# Reading mutations in a nanobody against a bacterial NIPSNAP protein

Target, a bacterial NIPSNAP domain-containing protein: MFYELRQYKIIDGKMEAFVELMETEIIPFQVGKGMVITGSFRGQDDSTTYVWMRRFNSEAEREQLYAAVYESDEWKTSFAPRVGELMDREGINVQRIVPTPRSVTQ

Starting binder, a 118-residue nanobody: EVQLVESGGGLVQPGGSLTLSCAASGFTFSKAYMAWYRQAPGKKRELVAAITDLGTPEYMDSVKGRFTISRDNAKNSVYLQMNSLRAEDTAVYYCARISYYDDRILSWGQGTLVTVSS

Computed backbone of the complex, before any changes:
């Protein structure tokens, strides 16, 4: 079991549009495929930082859920281009993390 | 080994047109997302256009209506048609391969120079 801590750099002036796309379309779509999304955050002082987290039970589950989402025609036609117009792909940072024993988030 | 080889750069006058080509090898081209990036002197490299394996394009605001990205899976090639060129389009243009599932850039070409100057 692990989380992905995903940090994106949003194109200047596009944060509101990106958050709207994530909250109303992308996150519901990914949850509908079985993904567990445990947080969605924007920078308080940095207008370009977006951070979100997904939880996976195993690497095999991550691969299966990634295929269900990213190999879908819906992702390729409805979401991928819109994300690419709002987010700087060279600014993506992804870390795999696990909870510490006393973390409230498990 | 993955190779991305750009061609078609050169000197062009403002208002002119140019077509860039990128020949790809070393991966399953028909399943890849492809992109054009550019870097002007002293500036950060920026996305120009990208295209999914299904042919769905995306463009940065500053090039919409002027540039067209396309792909030919039979030739393992991606193209950028640039019309109504402006001095601010002067840059080195890079072909890039994008991971379809995590949006990361997996590979870069060496670049082709486009100079828009009178």

The site centred on a helical stretch of the target, from Tyr66 to Glu85, and the following loop, which carried Met87, Arg89, Glu90 and Ile92. The binder's CDR1 and CDR2 loops met the helical part, CDR3 reached both parts, and the framework added salt bridges. Residues are numbered sequentially along each chain, without an antibody numbering scheme.

All structures and changes in binding were predicted by computation, and none was checked by measurement. Each candidate was made by mutating the reference, meaning the best binder so far, and was compared with it.

1. Y33L replaced a CDR1 tyrosine that rested on target Ala80. Carrying it, the binder was predicted to bind about as well as the reference, so Tyr33 stayed. Leucine only grazed target Arg89, while contacts shifted elsewhere, including a new one between binder Thr56 and target Thr77. These shifts may have offset the missing ring.

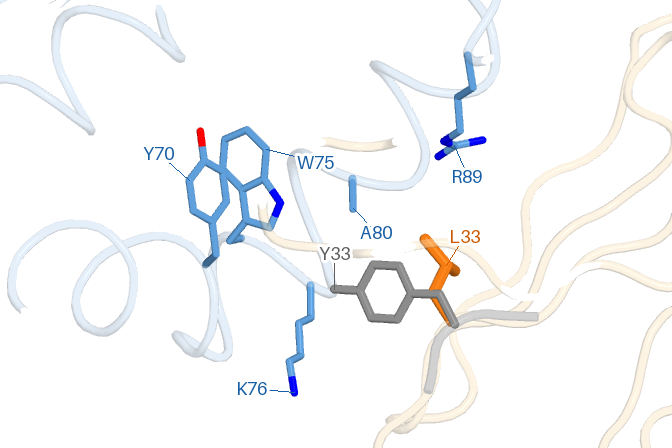
Y33L is shown with the old side chain in gray, the new one in orange, and target residues including Ala80 and Arg89 in blue. Each close-up shows one of several predicted models, with close polar atoms joined by dashes; only those that persist from model to model count as bonds in the text.

2. D102F+D103Y made two CDR3 aspartates aromatic. Asp102 had brushed target Arg6 and Ile92, while Asp103 lay against target Met87 and formed a salt bridge with Arg89. The predicted effect on the binder's hold was a severe loosening. No reliable bound structure emerged, so contacts could not explain the loss or assign it to either mutation.

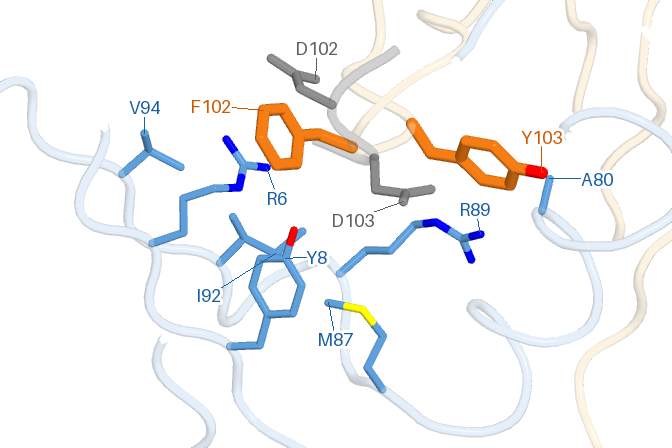
D102F+D103Y is shown with target Arg6, Met87, Arg89 and Ile92.

3. D103Q removed the charge from the aspartate beside target Met87 and Arg89. Predicted binding improved, and this candidate became the reference. Glutamine kept both contacts and hydrogen-bonded to Arg89, while binder Thr52 gained contact with target Pro81. A longer, neutral side chain may have better suited a spot that was partly hydrophobic and partly charged.

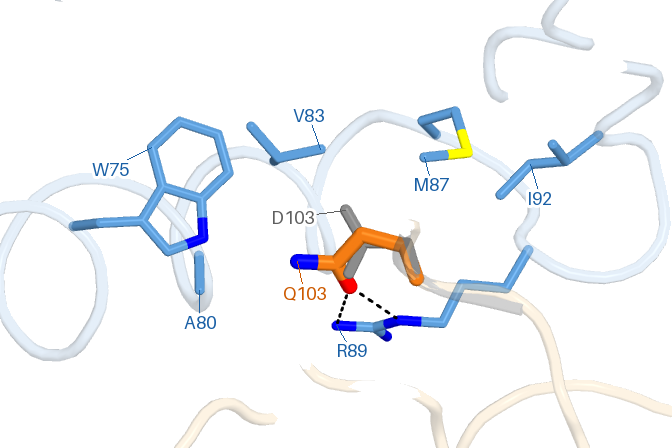
D103Q is shown with target Val83, Met87 and Arg89.

4. D53Q+Y100K altered CDR2 Asp53, which formed a salt bridge with target Lys76, and CDR3 Tyr100, which touched target Tyr70 and hydrogen-bonded to Glu71. The binder bearing both was expected to stick far worse than the reference. It could not be placed on the target with confidence, and neither mutation could be singled out.

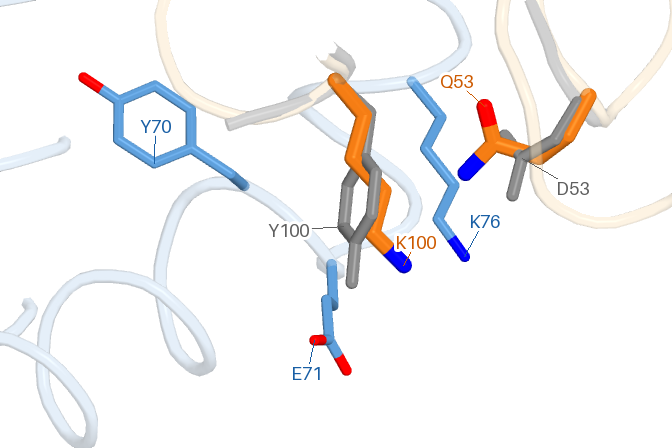
D53Q+Y100K is shown with target Tyr70, Glu71 and Lys76.

5. R104G removed a CDR3 side chain that leaned on target Ile92. The complex was predicted to be looser than with the reference. Glycine scarcely reached target Arg89 and Ile92, and binder Ile105 lost contact with target Glu90. Reduced packing and a more flexible loop were both plausible causes.

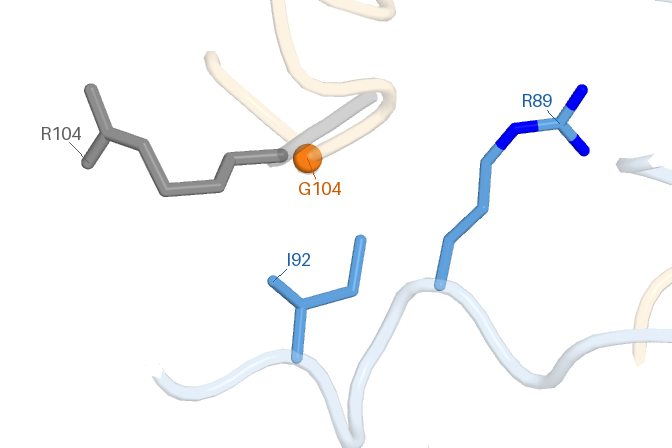
R104G is shown with target Arg89 and Ile92.

6. Y101F took the hydroxyl from a CDR3 tyrosine that lay against target Tyr66 and Tyr70 and hydrogen-bonded to Glu71. Carrying it, the binder was computed to be about as strong as the reference, which stayed in place. Phenylalanine kept both aromatic contacts without the hydrogen bond, suggesting that this bond contributed little.

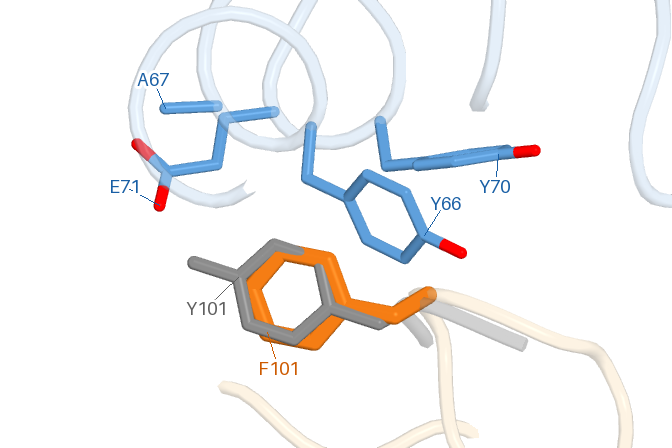
Y101F is shown with target Tyr66, Tyr70 and Glu71.

7. L54Y enlarged a CDR2 leucine that sat against target Asp73 and Lys76. The modelled effect was a looser hold. Tyrosine kept those partners, hydrogen-bonded to Asp73 and reached target Thr77, but binder Thr52 lost target Pro81. The ring may have displaced the loop, a reminder that extra local contacts can carry costs nearby.

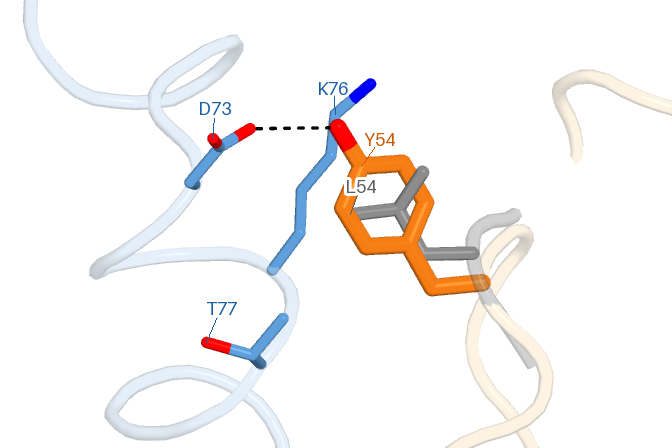
L54Y is shown with target Asp73, Lys76 and Thr77.

8. E58F replaced a CDR2 glutamate that touched target Pro81, Gly84 and Glu85 and formed a salt bridge with Arg89. Predicted binding fell sharply. Phenylalanine retained only Pro81 and Gly84, and binder Thr52 and Thr56 both came away from Pro81. The bulky ring probably unseated CDR2, at a cost that new backbone hydrogen bonds at CDR3 did not repay.

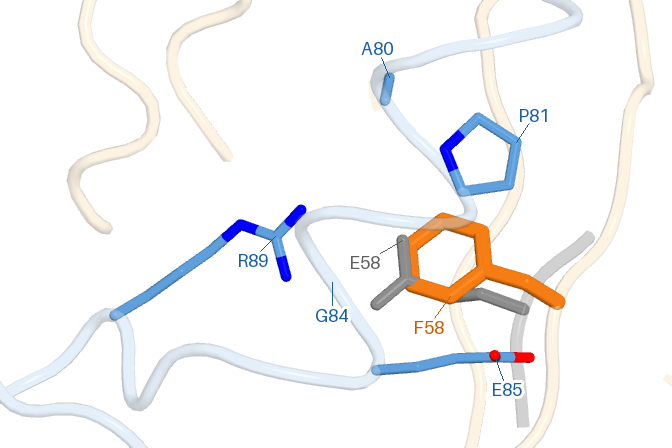
E58F is shown with target Pro81, Gly84, Glu85 and Arg89.

9. Y33W put a larger ring in place of the tyrosine on target Ala80. This binder was predicted to stick far worse than the reference. Tryptophan reached target Lys76 as well as Ala80, but binder Thr52 and Ile105 lost target Pro81 and Glu90, respectively. Since the smaller leucine had been tolerated, crowding seemed a likely cause.

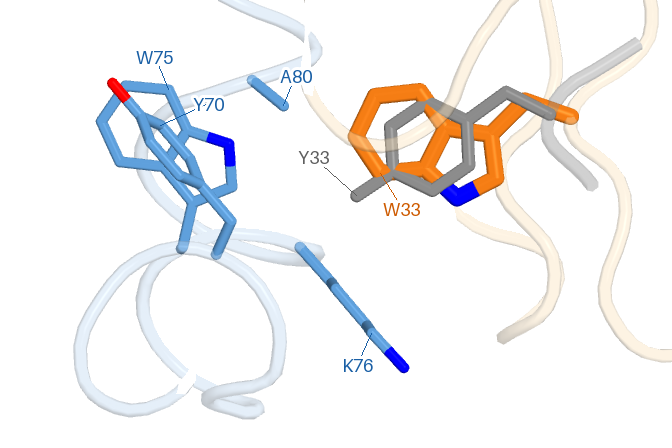
Y33W is shown with target Trp75, Lys76 and Ala80.

10. D53S+Q103T shortened two binder residues: Asp53, paired with target Lys76, and Gln103, which contacted target Met87 and Arg89. The computed complex was looser than with the reference. Ser53 hardly reached Lys76, although binder Tyr33 and Thr52 gained contacts there, and Thr103 made only a backbone hydrogen bond to Arg89. Either the lost salt bridge or the lost packing could have been responsible.

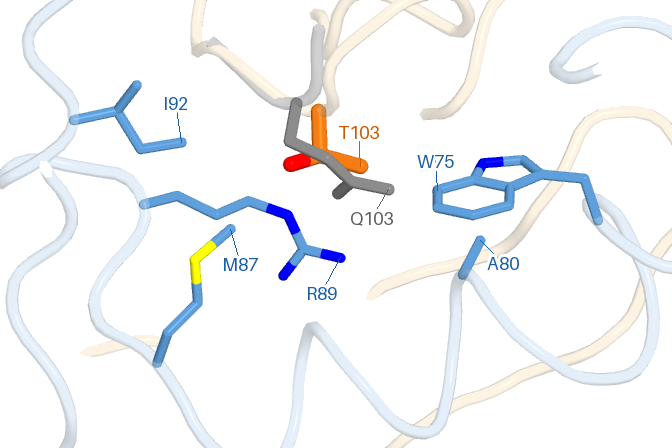
Q103T is shown with target Met87, Arg89 and Ile92.

11. D53S+T56V changed the partner of target Lys76 again, along with CDR2 Thr56, which rested on target Pro81. Carrying both, the binder was predicted to be no different from the reference, and neither was kept. Serine gave up the salt bridge, valine touched target Thr77 and Pro81, and binder Thr52 hydrogen-bonded to the Lys76 backbone. The bridge was perhaps dispensable, or the gains balanced its loss.

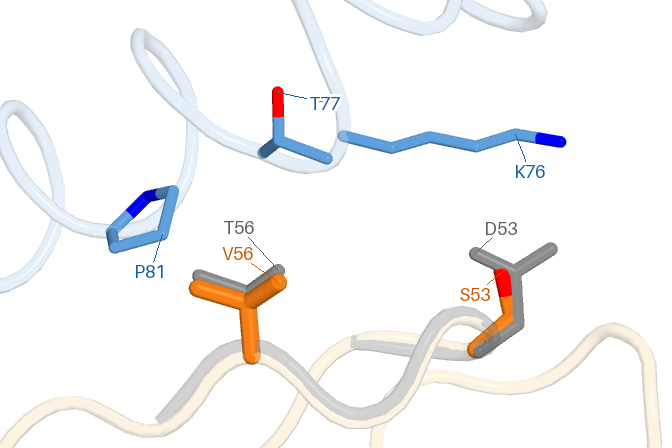
D53S+T56V is shown with target Lys76, Thr77 and Pro81.

12. T56V+E58N changed two CDR2 residues on target Pro81, of which Glu58 also contacted target Gly84, Glu85 and Arg89. Predicted binding improved, and both mutations entered the reference. Val56 added target Thr77, while Asn58 kept Pro81 and Glu85 without the salt bridge to Arg89. Compact, neutral residues apparently suited this helical surface, although neither mutation was tested alone.

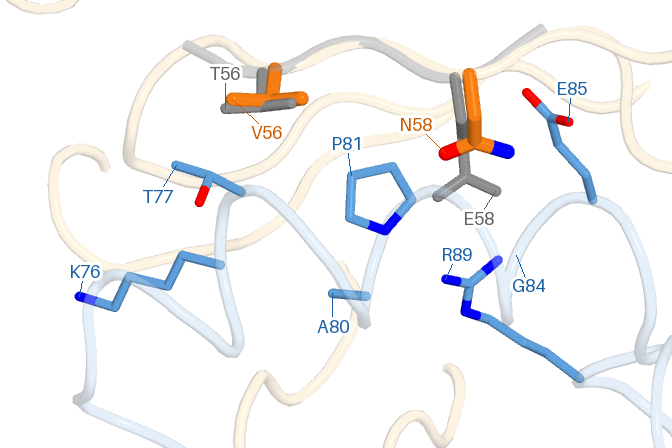
T56V+E58N is shown with target Thr77, Pro81, Glu85 and Arg89.

13. P57K+R104G replaced a CDR2 proline that skimmed target Pro81 and the CDR3 arginine on target Ile92. The binder bearing them was expected to stick worse than the reference. Lys57 found no stable partner, and Gly104 again made only glancing contacts. The result was consistent with R104G alone, leaving the effect of P57K uncertain.

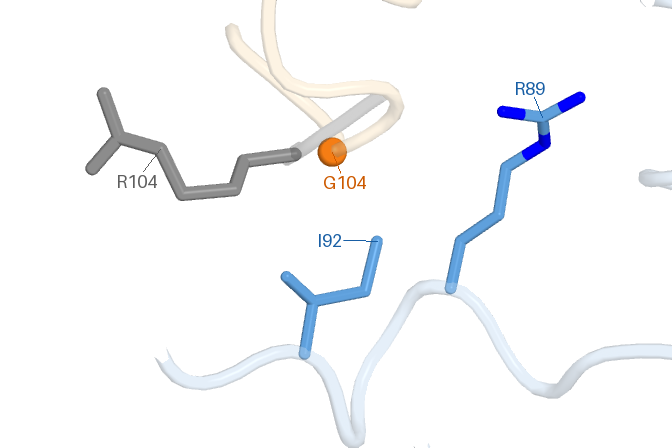
R104G is shown beside target Arg89 and Ile92.

14. Y101N put a small amide in place of the ring that touched target Tyr66 and Tyr70 and hydrogen-bonded to Glu71. The complex was predicted to be about as tight as with the reference, so Tyr101 remained. Asparagine still contacted both target tyrosines, suggesting that this position did not require an aromatic ring.

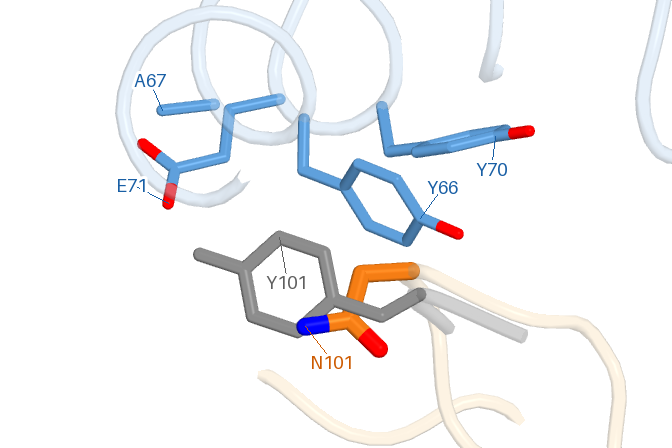
Y101N is shown with target Tyr66, Tyr70 and Glu71.

15. N58K introduced a long, positive side chain where asparagine met target Pro81 and Glu85. Carrying it, the binder was predicted to be far weaker than the reference. No dependable bound arrangement was available to explain this. Excess length, or repulsion from nearby target Arg89, remained only possibilities.

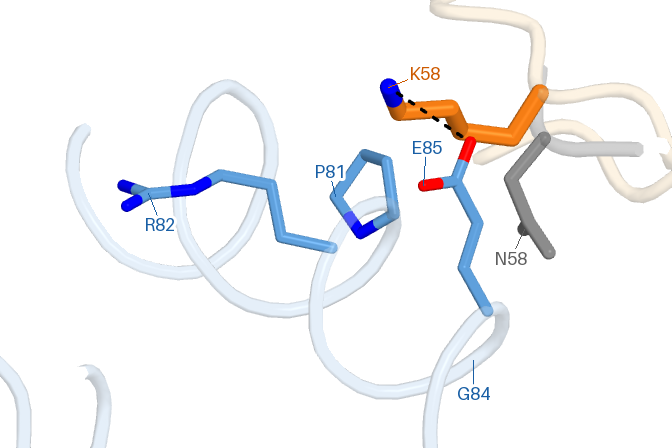
N58K is shown with target Pro81, Arg82, Gly84 and Glu85.

16. T52N exchanged a CDR2 threonine that pressed against target Pro81. The computed effect on the binder's hold was a loosening. Asparagine hydrogen-bonded to the backbone of target Lys76 instead, and binder Tyr33 lost target Ala80. The polar bond probably did not make up for the lost nonpolar packing.

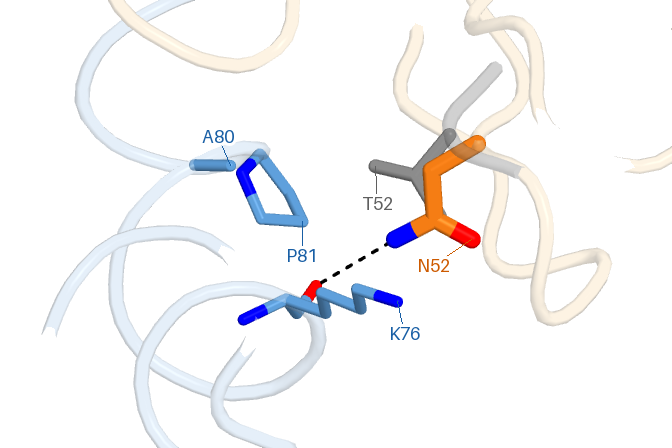
T52N is shown with target Lys76, Ala80 and Pro81.

17. V56L lengthened the CDR2 valine that spanned target Thr77 and Pro81. Predicted binding was reduced. Leucine kept Thr77 but lost Pro81. Valine and threonine both branch close to the backbone and both had reached that proline, so shape seemed to matter beyond hydrophobicity alone.

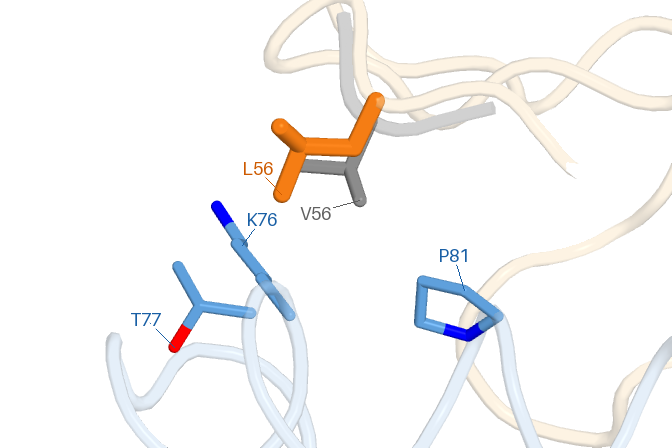
V56L is shown with target Lys76, Thr77 and Pro81.

18. Y100R replaced the CDR3 tyrosine that lay against target Glu71 and hydrogen-bonded to it. The binder bearing it was predicted to stick better, and it became the reference. Arginine formed a salt bridge with Glu71, while binder Tyr101 and Gln103 gained packing on target Glu71 and Arg89, respectively. These gains presumably outweighed the nearby positive charge of target Lys76. Lysine had been tried here only with D53Q, so the benefit could not be extended to positive residues generally.

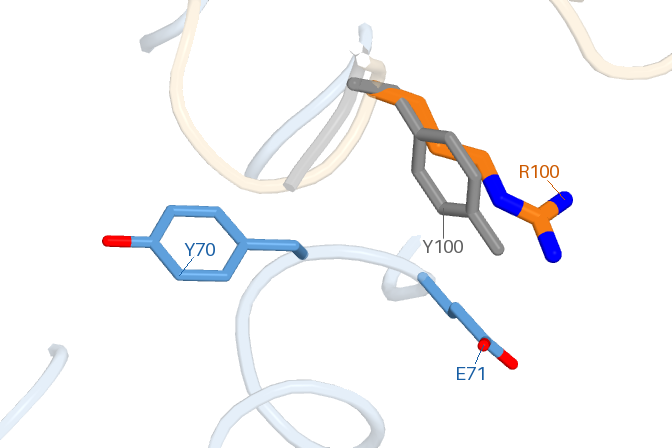
Y100R is shown with target Tyr70 and Glu71.

19. Y101R placed another arginine in CDR3, where tyrosine touched target Tyr70 and hydrogen-bonded to Glu71. The modelled complex was looser than with the reference. Arg101 formed salt bridges with target Glu63 and Glu71 and contacted Tyr66 and Tyr70, so the contacts did not explain the loss. Stripping water from another charge, next to binder Arg100, may have been costly.

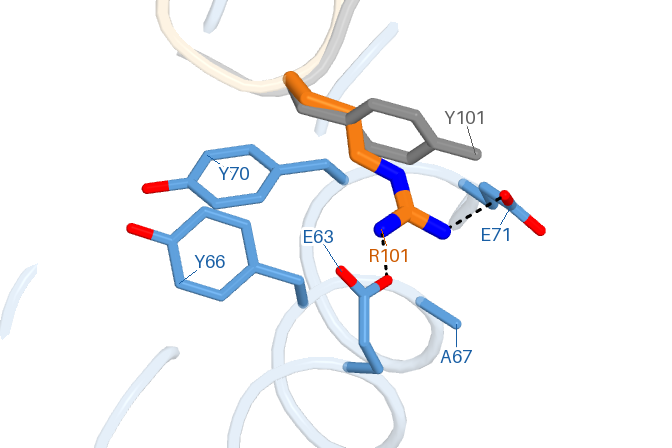
Y101R is shown with target Glu63, Tyr66, Tyr70 and Glu71.

The best design overall was candidate 18, which carried T56V+E58N+Y100R+D103Q and was predicted to bind far better than the starting nanobody, with a confidently modelled interface.

Final binder: EVQLVESGGGLVQPGGSLTLSCAASGFTFSKAYMAWYRQAPGKKRELVAAITDLGVPNYMDSVKGRFTISRDNAKNSVYLQMNSLRAEDTAVYYCARISRYDQRILSWGQGTLVTVSS

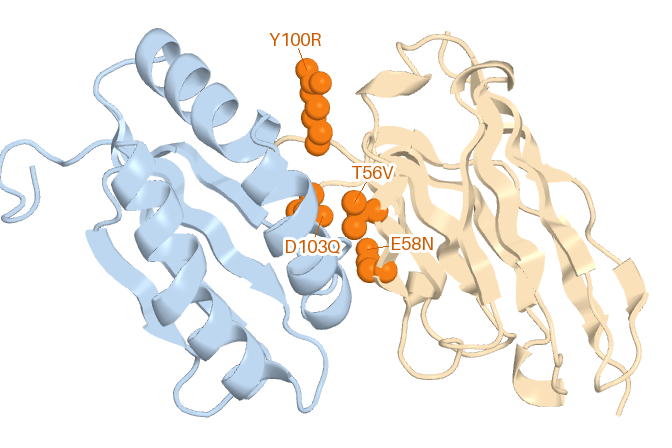
The whole final complex is shown with the target in pale blue, the binder in pale orange, and the side chains that differ from the start as orange spheres.

In CDR3, the predictions favored arginine at binder position 100, facing target Glu71, and glutamine at 103, where it could both pack and hydrogen-bond along target Val83, Met87 and Arg89. They also favored keeping binder Arg104 against target Ile92. Binder position 101 was more permissive, accepting the neutral residues tyrosine, phenylalanine and asparagine.

Around target Pro81, the predictions favored compact, uncharged side chains: binder Thr52, and Val56 and Asn58 as a pair. Binder Tyr33 and Leu54 supplied neighbouring packing, and Asp53 paired with target Lys76, although its separate value was unresolved. Binder Ile98, Ile105 and Trp108 lay against the target loop, while framework Arg45, Asp61 and Lys64 formed salt bridges with target Glu90, Lys14 and Glu85, respectively; these positions were never varied.

The predictions argued against larger side chains at binder positions 33, 54 and 56, asparagine at 52, phenylalanine or lysine at 58, arginine at 101, glycine at 104, and aromatics at 102 and 103 together. Overall, they favored a close fit along the helical surface, and an added hydrogen bond or salt bridge was no guarantee of tighter predicted binding.